# A nanobody against a Candolleomyces DRBM domain

The binder covers one face of a helix, the edge of a neighbouring strand and part of the C-terminal tail of its target, a DRBM domain-containing protein from Candolleomyces (the sequence may be a single domain of it). All complexes here are models, and every binding outcome is predicted from them rather than measured.

Target: MSDSTRDYIQMVHNQVAGSQWEHLPNRGSNLHAVRLLVNGVEQGRATATRRNTAKKIIAYAYLRGLGWVPRDEEMES

Starting nanobody: EVQLVESGGGTVQPGGSLRLSCEVSGTIVSSNAMGWDRQAPGKQRELVATISRGGSTDYADSVKGRFAISRDKDKNTVYLEMNNLKPEDTAVYYCDVKFRHRDILVTLSSWGQGTQVTVSS

Predicted starting complex, target first:
């Protein structure tokens, strides 16, 4: 429930060389669009009401896809 | 690591049909959704279709009524049935993992090599 204390954004920053976050234009919407780049190549994107929520979920999905983090039940609910 | 293998592409005449397949292997295969994107030369990659674990589908306006996405719930395989193909459907088609958490859909962009679809006019 409250086990979202893992800082997936910080893990990407610390462990993925060449990682960068990009905020995308989303005109006509209150939602924030964000993507993760690694060495200039997009790895994932999402849109959310809060920028850091989008970043956290992208970071988790990316790290999970690499097999670098275990399954986090809160992130997959 | 997650690997995606797309197949089923080819060259067809306008009005033709193709069925693409995507076999998924790896640790995040049970993610909430899967999808197909495509990229034509000189254009940006665009979303074509998504299917949730529960079977809910969504499509780009340009393909509604012509394309159908499905998944084999017993296997980690996703299909894209493409009917009434048009020259503007020419592109490399990518299968990708969509990750849904609550109301947020993440598209993970490039884990497959893609399969070429060419519709010659």
């Amino acid at each position: 429930m409250s086990d979202s204390t893992r800082d997936y954004i910080q893990m990407v920053h610390n462990q993925v060389a060449g990682s960068q976050w990009e905020h995308l234009p989303n005109r006509g919407s209150n939602l924030h669009a964000v993507r993760l780049l690694v060495n200039g190549v997009e790895q994932g994107r999402a849109t959310a009401t809060r920028r850091n929520t989008a970043k956290k979920i992208i970071a988790y999905a990316y790290l999970r896809g690499l097999g670098w983090v275990p399954r986090d039940e809160e992130m997959e609910s | 690591e997650v690997q995606l293998v797309e197949s089923g592409g080819g060259t067809v005449q306008p009005g033709g049909s193709l069925r693409l397949s995507c076999e998924v292997s790896g640790t995040i295969v049970s993610s909430n959704a899967m999808g197909w994107d495509r990229q034509a030369p000189g254009k940006q990659r665009e979303l074509v279709a998504t299917i949730s674990r529960g079977g809910s589908t969504d499509y780009a306006d340009s393909v509604k009524g012509r394309f159908a996405i499905s998944r084999d719930k017993d296997k980690n395989t996703v299909y894209l049935e493409m009917n009434n193909l048009k020259p503007e459907d020419t592109a490399v088609y990518y299968c990708d993992v969509k990750f849904r958490h609550r109301d947020i859909l993440v598209t993970l962009s490039s884990w497959g090599q893609g399969t070429q679809v060419t519709v010659s006019s």

Numbering is sequential along each chain, not by an antibody scheme. Initially, the binder's CDR3 residues Phe99, His101, Ile104 and Val106 surround target Ile57 on the helix, and its Leu108 rests on target Ala61. Binder Thr107 and Ser109 pair backbone to backbone with target Arg45 and Gln43 on the strand. Each mutant is made from and compared with the incumbent, the best binder so far.

## The middle of CDR3

Tryptophan in place of Ile104 is expected to hurt badly. The isoleucine lies against target Ala48 and Ile57, whereas the mutant cannot be placed reliably. The indole is probably too large for this spot between strand and helix.

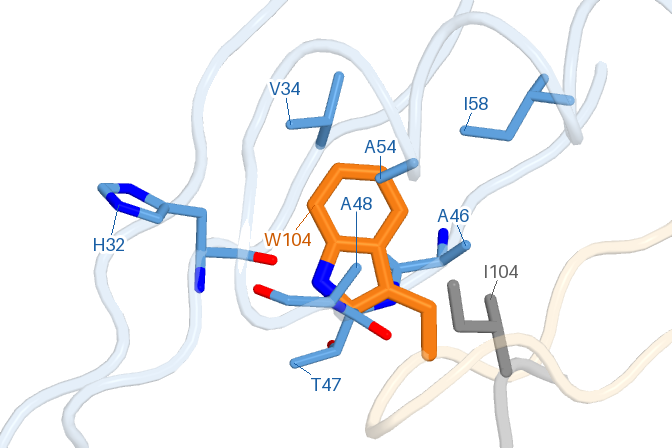
Tryptophan (new, orange) in place of Ile104 (old, gray), laid onto the earlier pose, with target residues including Ala46, Ala48 and Ile58 in blue. Throughout, dashed lines are the polar contacts of just the one model drawn; only those that persist from model to model count as bonds in the text.

Isoleucine in place of His101, with methionine in place of Arg102, is expected to hurt. His101 contacts target Ile57 and Met75 and hydrogen-bonds to the Met75 backbone, while Arg102 only grazes target Ser77. Isoleucine cannot make that bond, a plausible cost, but the mutant's pose is uncertain and the mutations are not separated.

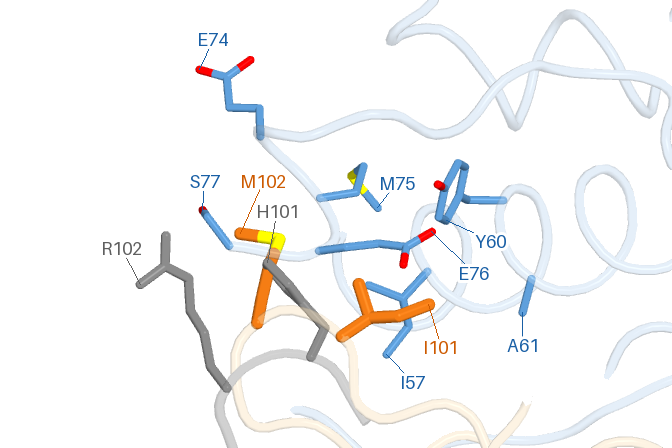
Isoleucine and methionine in place of His101 and Arg102, near target Ile57, Met75 and Ser77.

## CDR1 and the helix around target Ala61

Together, threonine in place of Ser31 and phenylalanine in place of Asn32 are expected to help. Neither original residue holds a lasting contact. Phe32 now lies on target Ala61, Arg64 and Gly65, and Thr31 brushes target Arg64 and Glu76. Alanine and glycine likely leave a flat patch of helix that suits a ring. This double mutant becomes the incumbent.

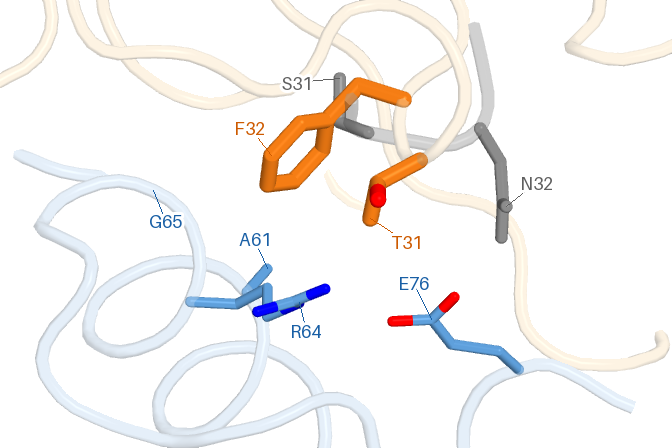
Threonine and phenylalanine in place of Ser31 and Asn32, with target Ala61, Arg64, Gly65 and Glu76.

The next mutant has phenylalanine in place of Ile28 and glycine in place of Phe32, and is expected to hurt. Ile28 only skims target Arg64, but Phe28 takes over the patch that Gly32 vacates. Binder Ile104 gains target Thr53, while binder Arg53 loses its salt bridge to target Glu76. A ring at 28 apparently does not make up for glycine at 32.

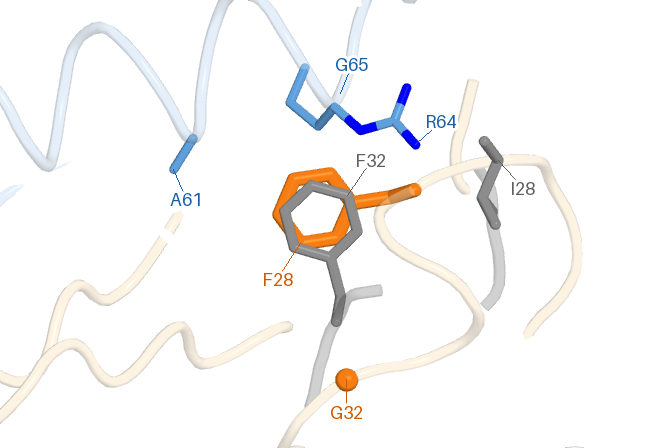
Phenylalanine and glycine in place of Ile28 and Phe32, with target Ala61, Arg64 and Gly65.

Methionine in place of Leu108 is expected to help. The longer, flexible side chain keeps target Ala61 and reaches Tyr62 beside it. Binder Thr31 gains hydrogen bonds to target Arg64 and Glu76, suggesting better seating overall. Binder Arg53 loses its salt bridge to target Glu76 but also escapes the like charge of target Arg71. Met108 is carried forward.

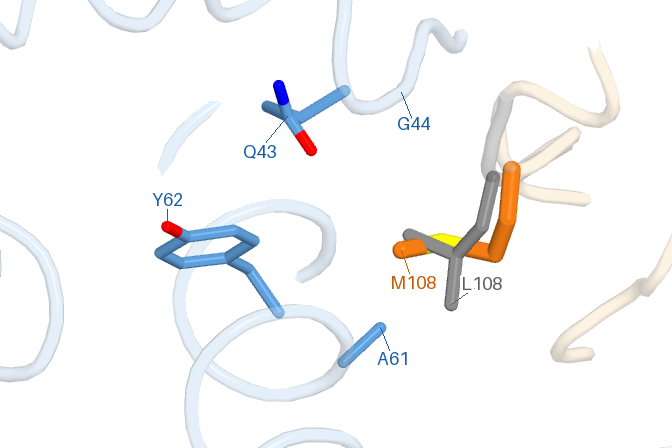
Methionine in place of Leu108, with target Gln43, Gly44, Ala61 and Tyr62.

Restoring serine in place of Thr31 and asparagine in place of Phe32 is expected to hurt greatly. The hydrogen bonds to target Arg64 and Glu76 disappear, as does the ring's cover of target Ala61 and Gly65. A new contact between binder Ile104 and target Thr53 does not compensate.

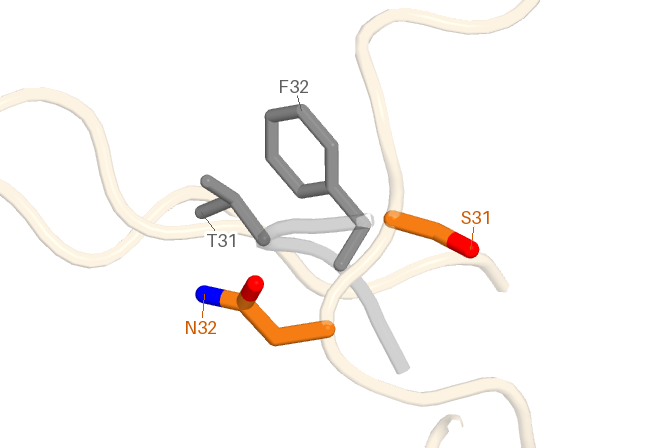
Serine and asparagine in place of Thr31 and Phe32, with no target residue close enough to draw.

## The face of the helix

With phenylalanine in place of Val106, the change is expected to hurt severely. Valine nestles among target Ala46, Ile57 and Ile58. The mutant has no dependable pose, probably because a ring overfills that space.

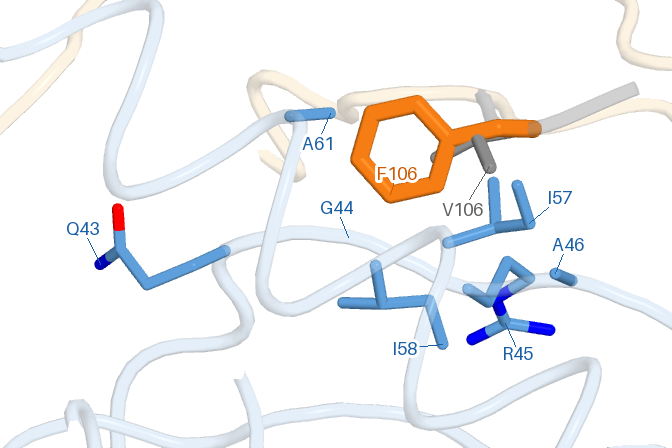
Phenylalanine in place of Val106, near target Ala46, Ile57 and Ile58.

Glycine in place of Phe99 is also expected to hurt a great deal. The ring spans target Ile57, Tyr60, Ala61 and Glu76, and without it no convincing complex emerges. Glycine removes a broad nonpolar surface and may also loosen the loop.

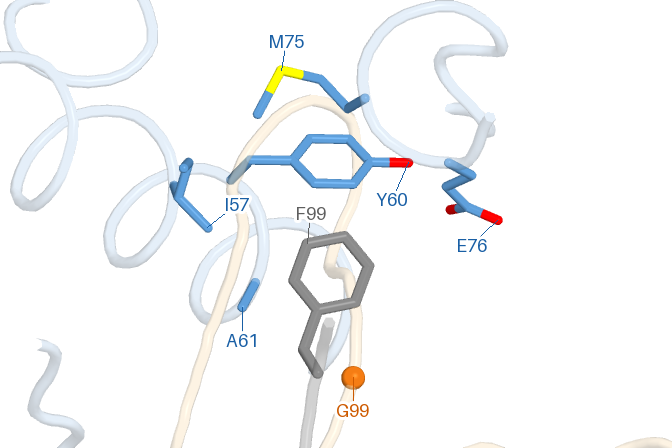
Glycine in place of Phe99, laid onto the earlier pose beside target Ile57, Tyr60, Ala61 and Glu76.

Alanine in place of Thr31 plus aspartate in place of Phe32 is expected to hurt. Both positions let go of the target and the binder shifts. Its Ile104 gains target Thr53 and its Met108 gains target Gly44 and Ile58, but its Phe99 leaves target Tyr60 and its Val106 leaves Ile58. CDR1 thus seems to influence how CDR3 sits.

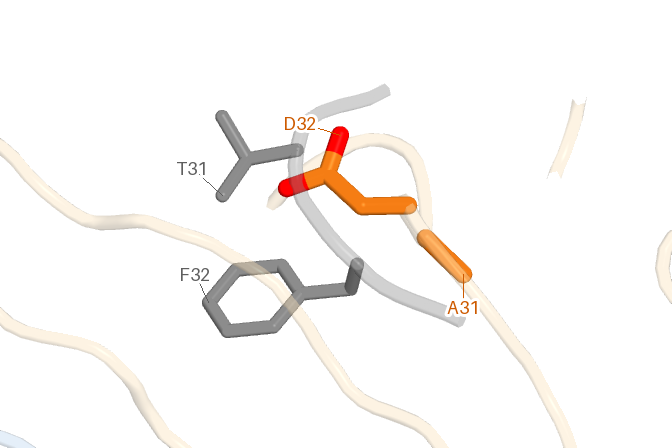
Alanine and aspartate in place of Thr31 and Phe32, with no target residue in drawing range.

## The strand edge and the adjoining helix

Aspartate in place of Thr107 is expected to hurt markedly. The backbone bond to target Arg45 survives, but binder Thr31 loses its hydrogen bonds and binder Arg53 nears the positive target Arg71. An acid beside Arg45 might look attractive, yet aspartate's poor fit to strand geometry may matter more.

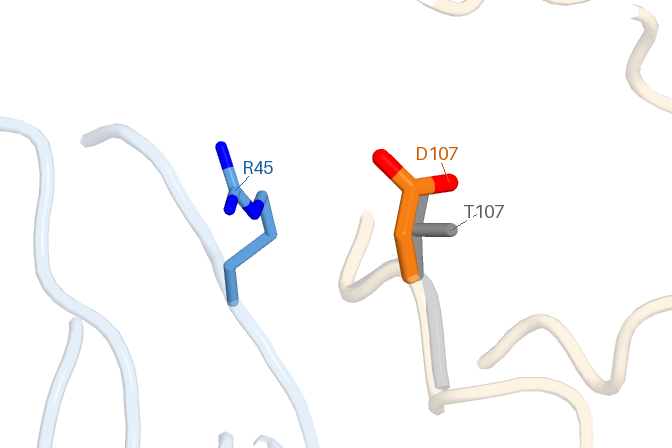
Aspartate in place of Thr107, beside target Arg45.

Valine in place of Ile104 is expected to hurt. Both residues touch target Ala48 and Ile57, so the contacts offer no explanation. Being a carbon shorter, valine may fill the space less well.

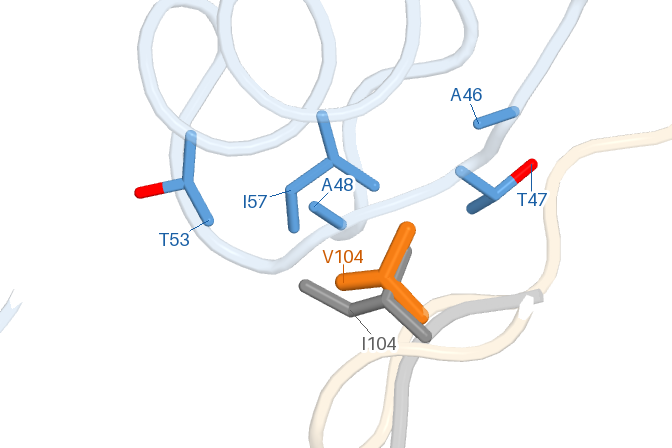
Valine in place of Ile104, near target Ala48, Thr53 and Ile57.

Putting glutamine in place of Thr107 is expected to hurt badly. Again the backbone bond to target Arg45 holds, while binder Thr31 loses its hydrogen bonds and binder Arg53 approaches target Arg71. Glutamine is neutral, which points away from charge and toward the loss of threonine's strand-favoring branched shape.

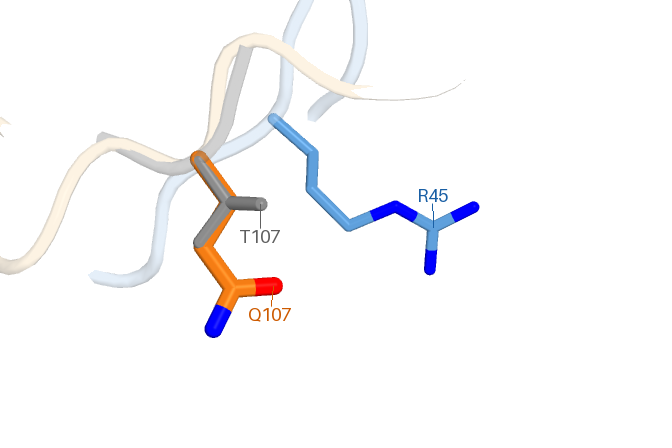
Glutamine in place of Thr107, beside target Arg45.

Isoleucine in place of Val106 is expected to hurt greatly. Its partners remain target Ala46, Ile57 and Ile58, leaving the penalty unexplained by contacts. The site may be too tight for even one more carbon.

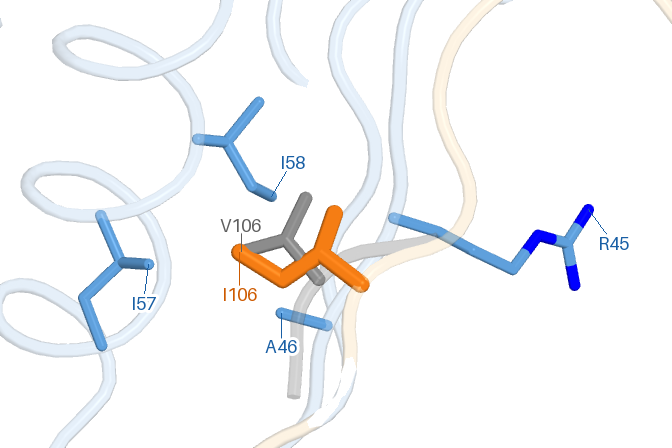
Isoleucine in place of Val106, with target Arg45, Ala46, Ile57 and Ile58.

In CDR1, isoleucine in place of Phe32 is expected to hurt. Contact with target Ala61 and Gly65 lapses at this position, the pose shifts and binder Thr31 loses its hydrogen bonds, although binder Met108 picks up target Gly44 and Ile58. This mutation isolates position 32 and suggests that the flat ring supplies something hydrophobicity alone does not.

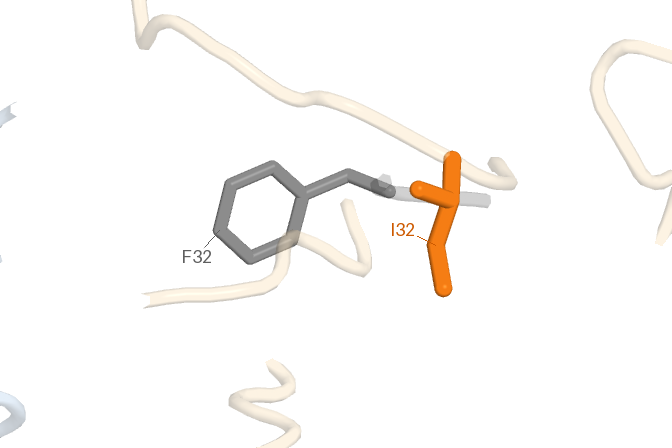
Isoleucine in place of Phe32, with no target residue near enough to show.

Proline in place of Thr107 is expected to hurt severely. Threonine pairs with the backbone of target Arg45, while the mutant finds no trustworthy placement. Proline lacks an amide hydrogen and bends strands, so it likely breaks that pairing.

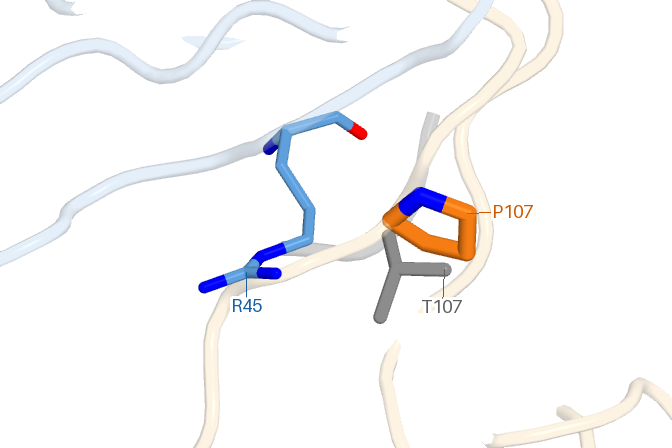
Proline in place of Thr107, laid onto the earlier pose beside target Arg45.

Further along CDR3, aspartate in place of Ser109 is expected to hurt a great deal. Serine hydrogen-bonds to the backbones of target Glu42 and Gln43, but aspartate merely grazes Gln43, perhaps repelled by Glu42. Binder Thr31 also loses its hydrogen bonds, and binder Arg53 nears target Arg71.

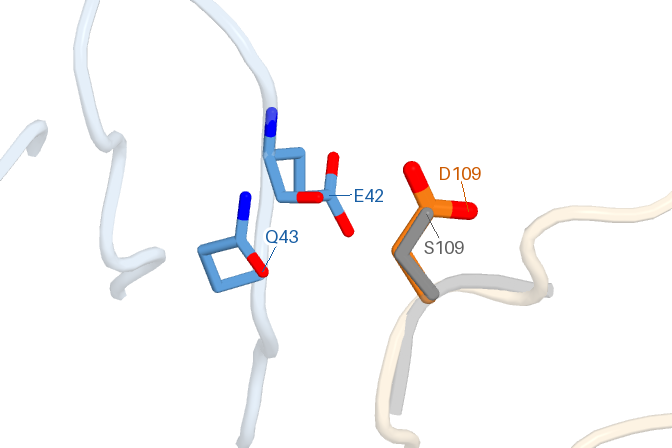
Aspartate in place of Ser109, with target Glu42 and Gln43.

Tyrosine in place of Val106 is expected to hurt badly. Valine's fit against target Ala46, Ile57 and Ile58 gives way to an unresolved pose. Crowding would account for this result along with those for phenylalanine and isoleucine.

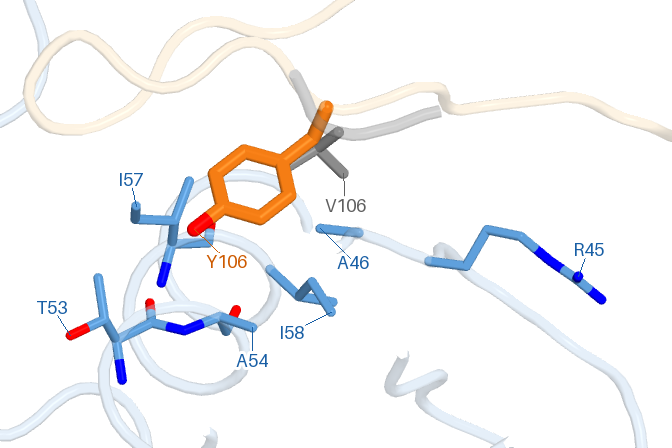
Tyrosine in place of Val106, laid onto the earlier pose near target Ala46, Ile57 and Ile58.

Lysine in place of Ser109 is expected to help. It gives up the hydrogen bond to target Glu42, but keeps the backbone pairing with target Gln43 and lies against both residues. Binder Met108 loses target Tyr62. A preference for positive charge near Glu42 would fit both lysine and aspartate, although no salt bridge is modelled. This mutant becomes the incumbent.

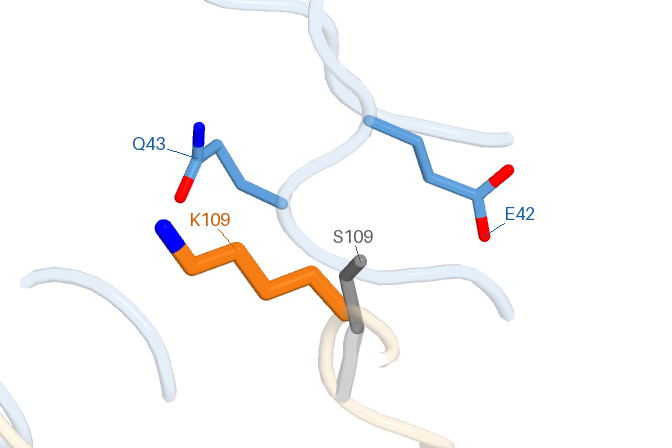
Lysine in place of Ser109, with target Glu42 and Gln43.

Returning to leucine in place of Met108 is expected to hurt greatly. Either residue touches target Ala61, but with leucine, binder Thr31 loses its hydrogen bonds to target Arg64 and Glu76, while binder Ile28 gains target Gly65. Since the incumbent already lacks the contact with target Tyr62, methionine's advantage probably lies in how it seats the binder.

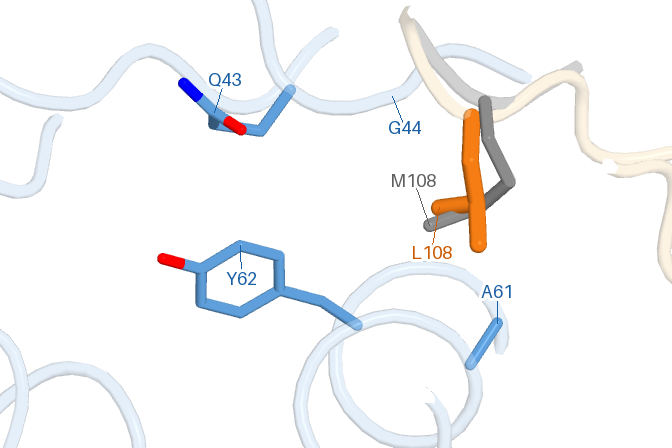
Leucine in place of Met108, with target Gln43, Gly44, Ala61 and Tyr62.

## The whole interface

The best design carries Thr31, Phe32, Met108 and Lys109. Together these mutations are expected to help greatly relative to the start, and the interface is modelled with confidence.

Final nanobody: EVQLVESGGGTVQPGGSLRLSCEVSGTIVSTFAMGWDRQAPGKQRELVATISRGGSTDYADSVKGRFAISRDKDKNTVYLEMNNLKPEDTAVYYCDVKFRHRDILVTMKSWGQGTQVTVSS

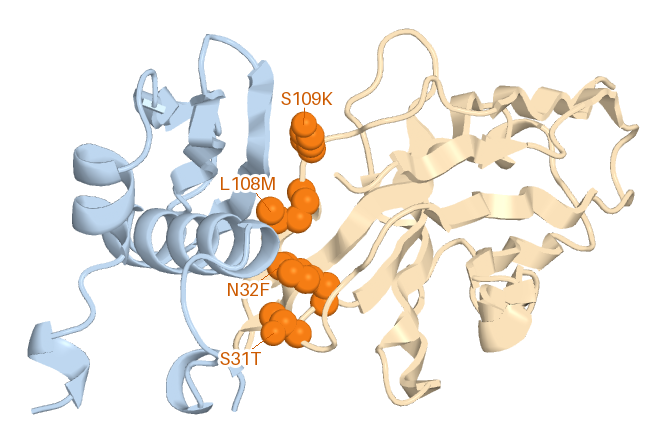
The final complex, with the target pale blue, the binder pale orange and the mutated side chains as orange spheres.

Around target Ile57, the predictions favor closely fitted binder side chains: phenylalanine at 99, isoleucine at 104, valine at 106 and probably histidine at 101. Further along the helix, they favor a ring at binder position 32 over target Ala61 and Gly65, with flexible methionine at 108. Binder Thr31 adds hydrogen bonds to target Arg64 and Glu76, though it is never tested alone.

Along the target strand, they favor intact backbone pairing, with threonine at binder position 107 and lysine at 109. They argue against anything bulkier at 106, tryptophan or valine at 104, removal of the ring at 32 or 99, aspartate, glutamine or proline at 107, and an acid beside target Glu42.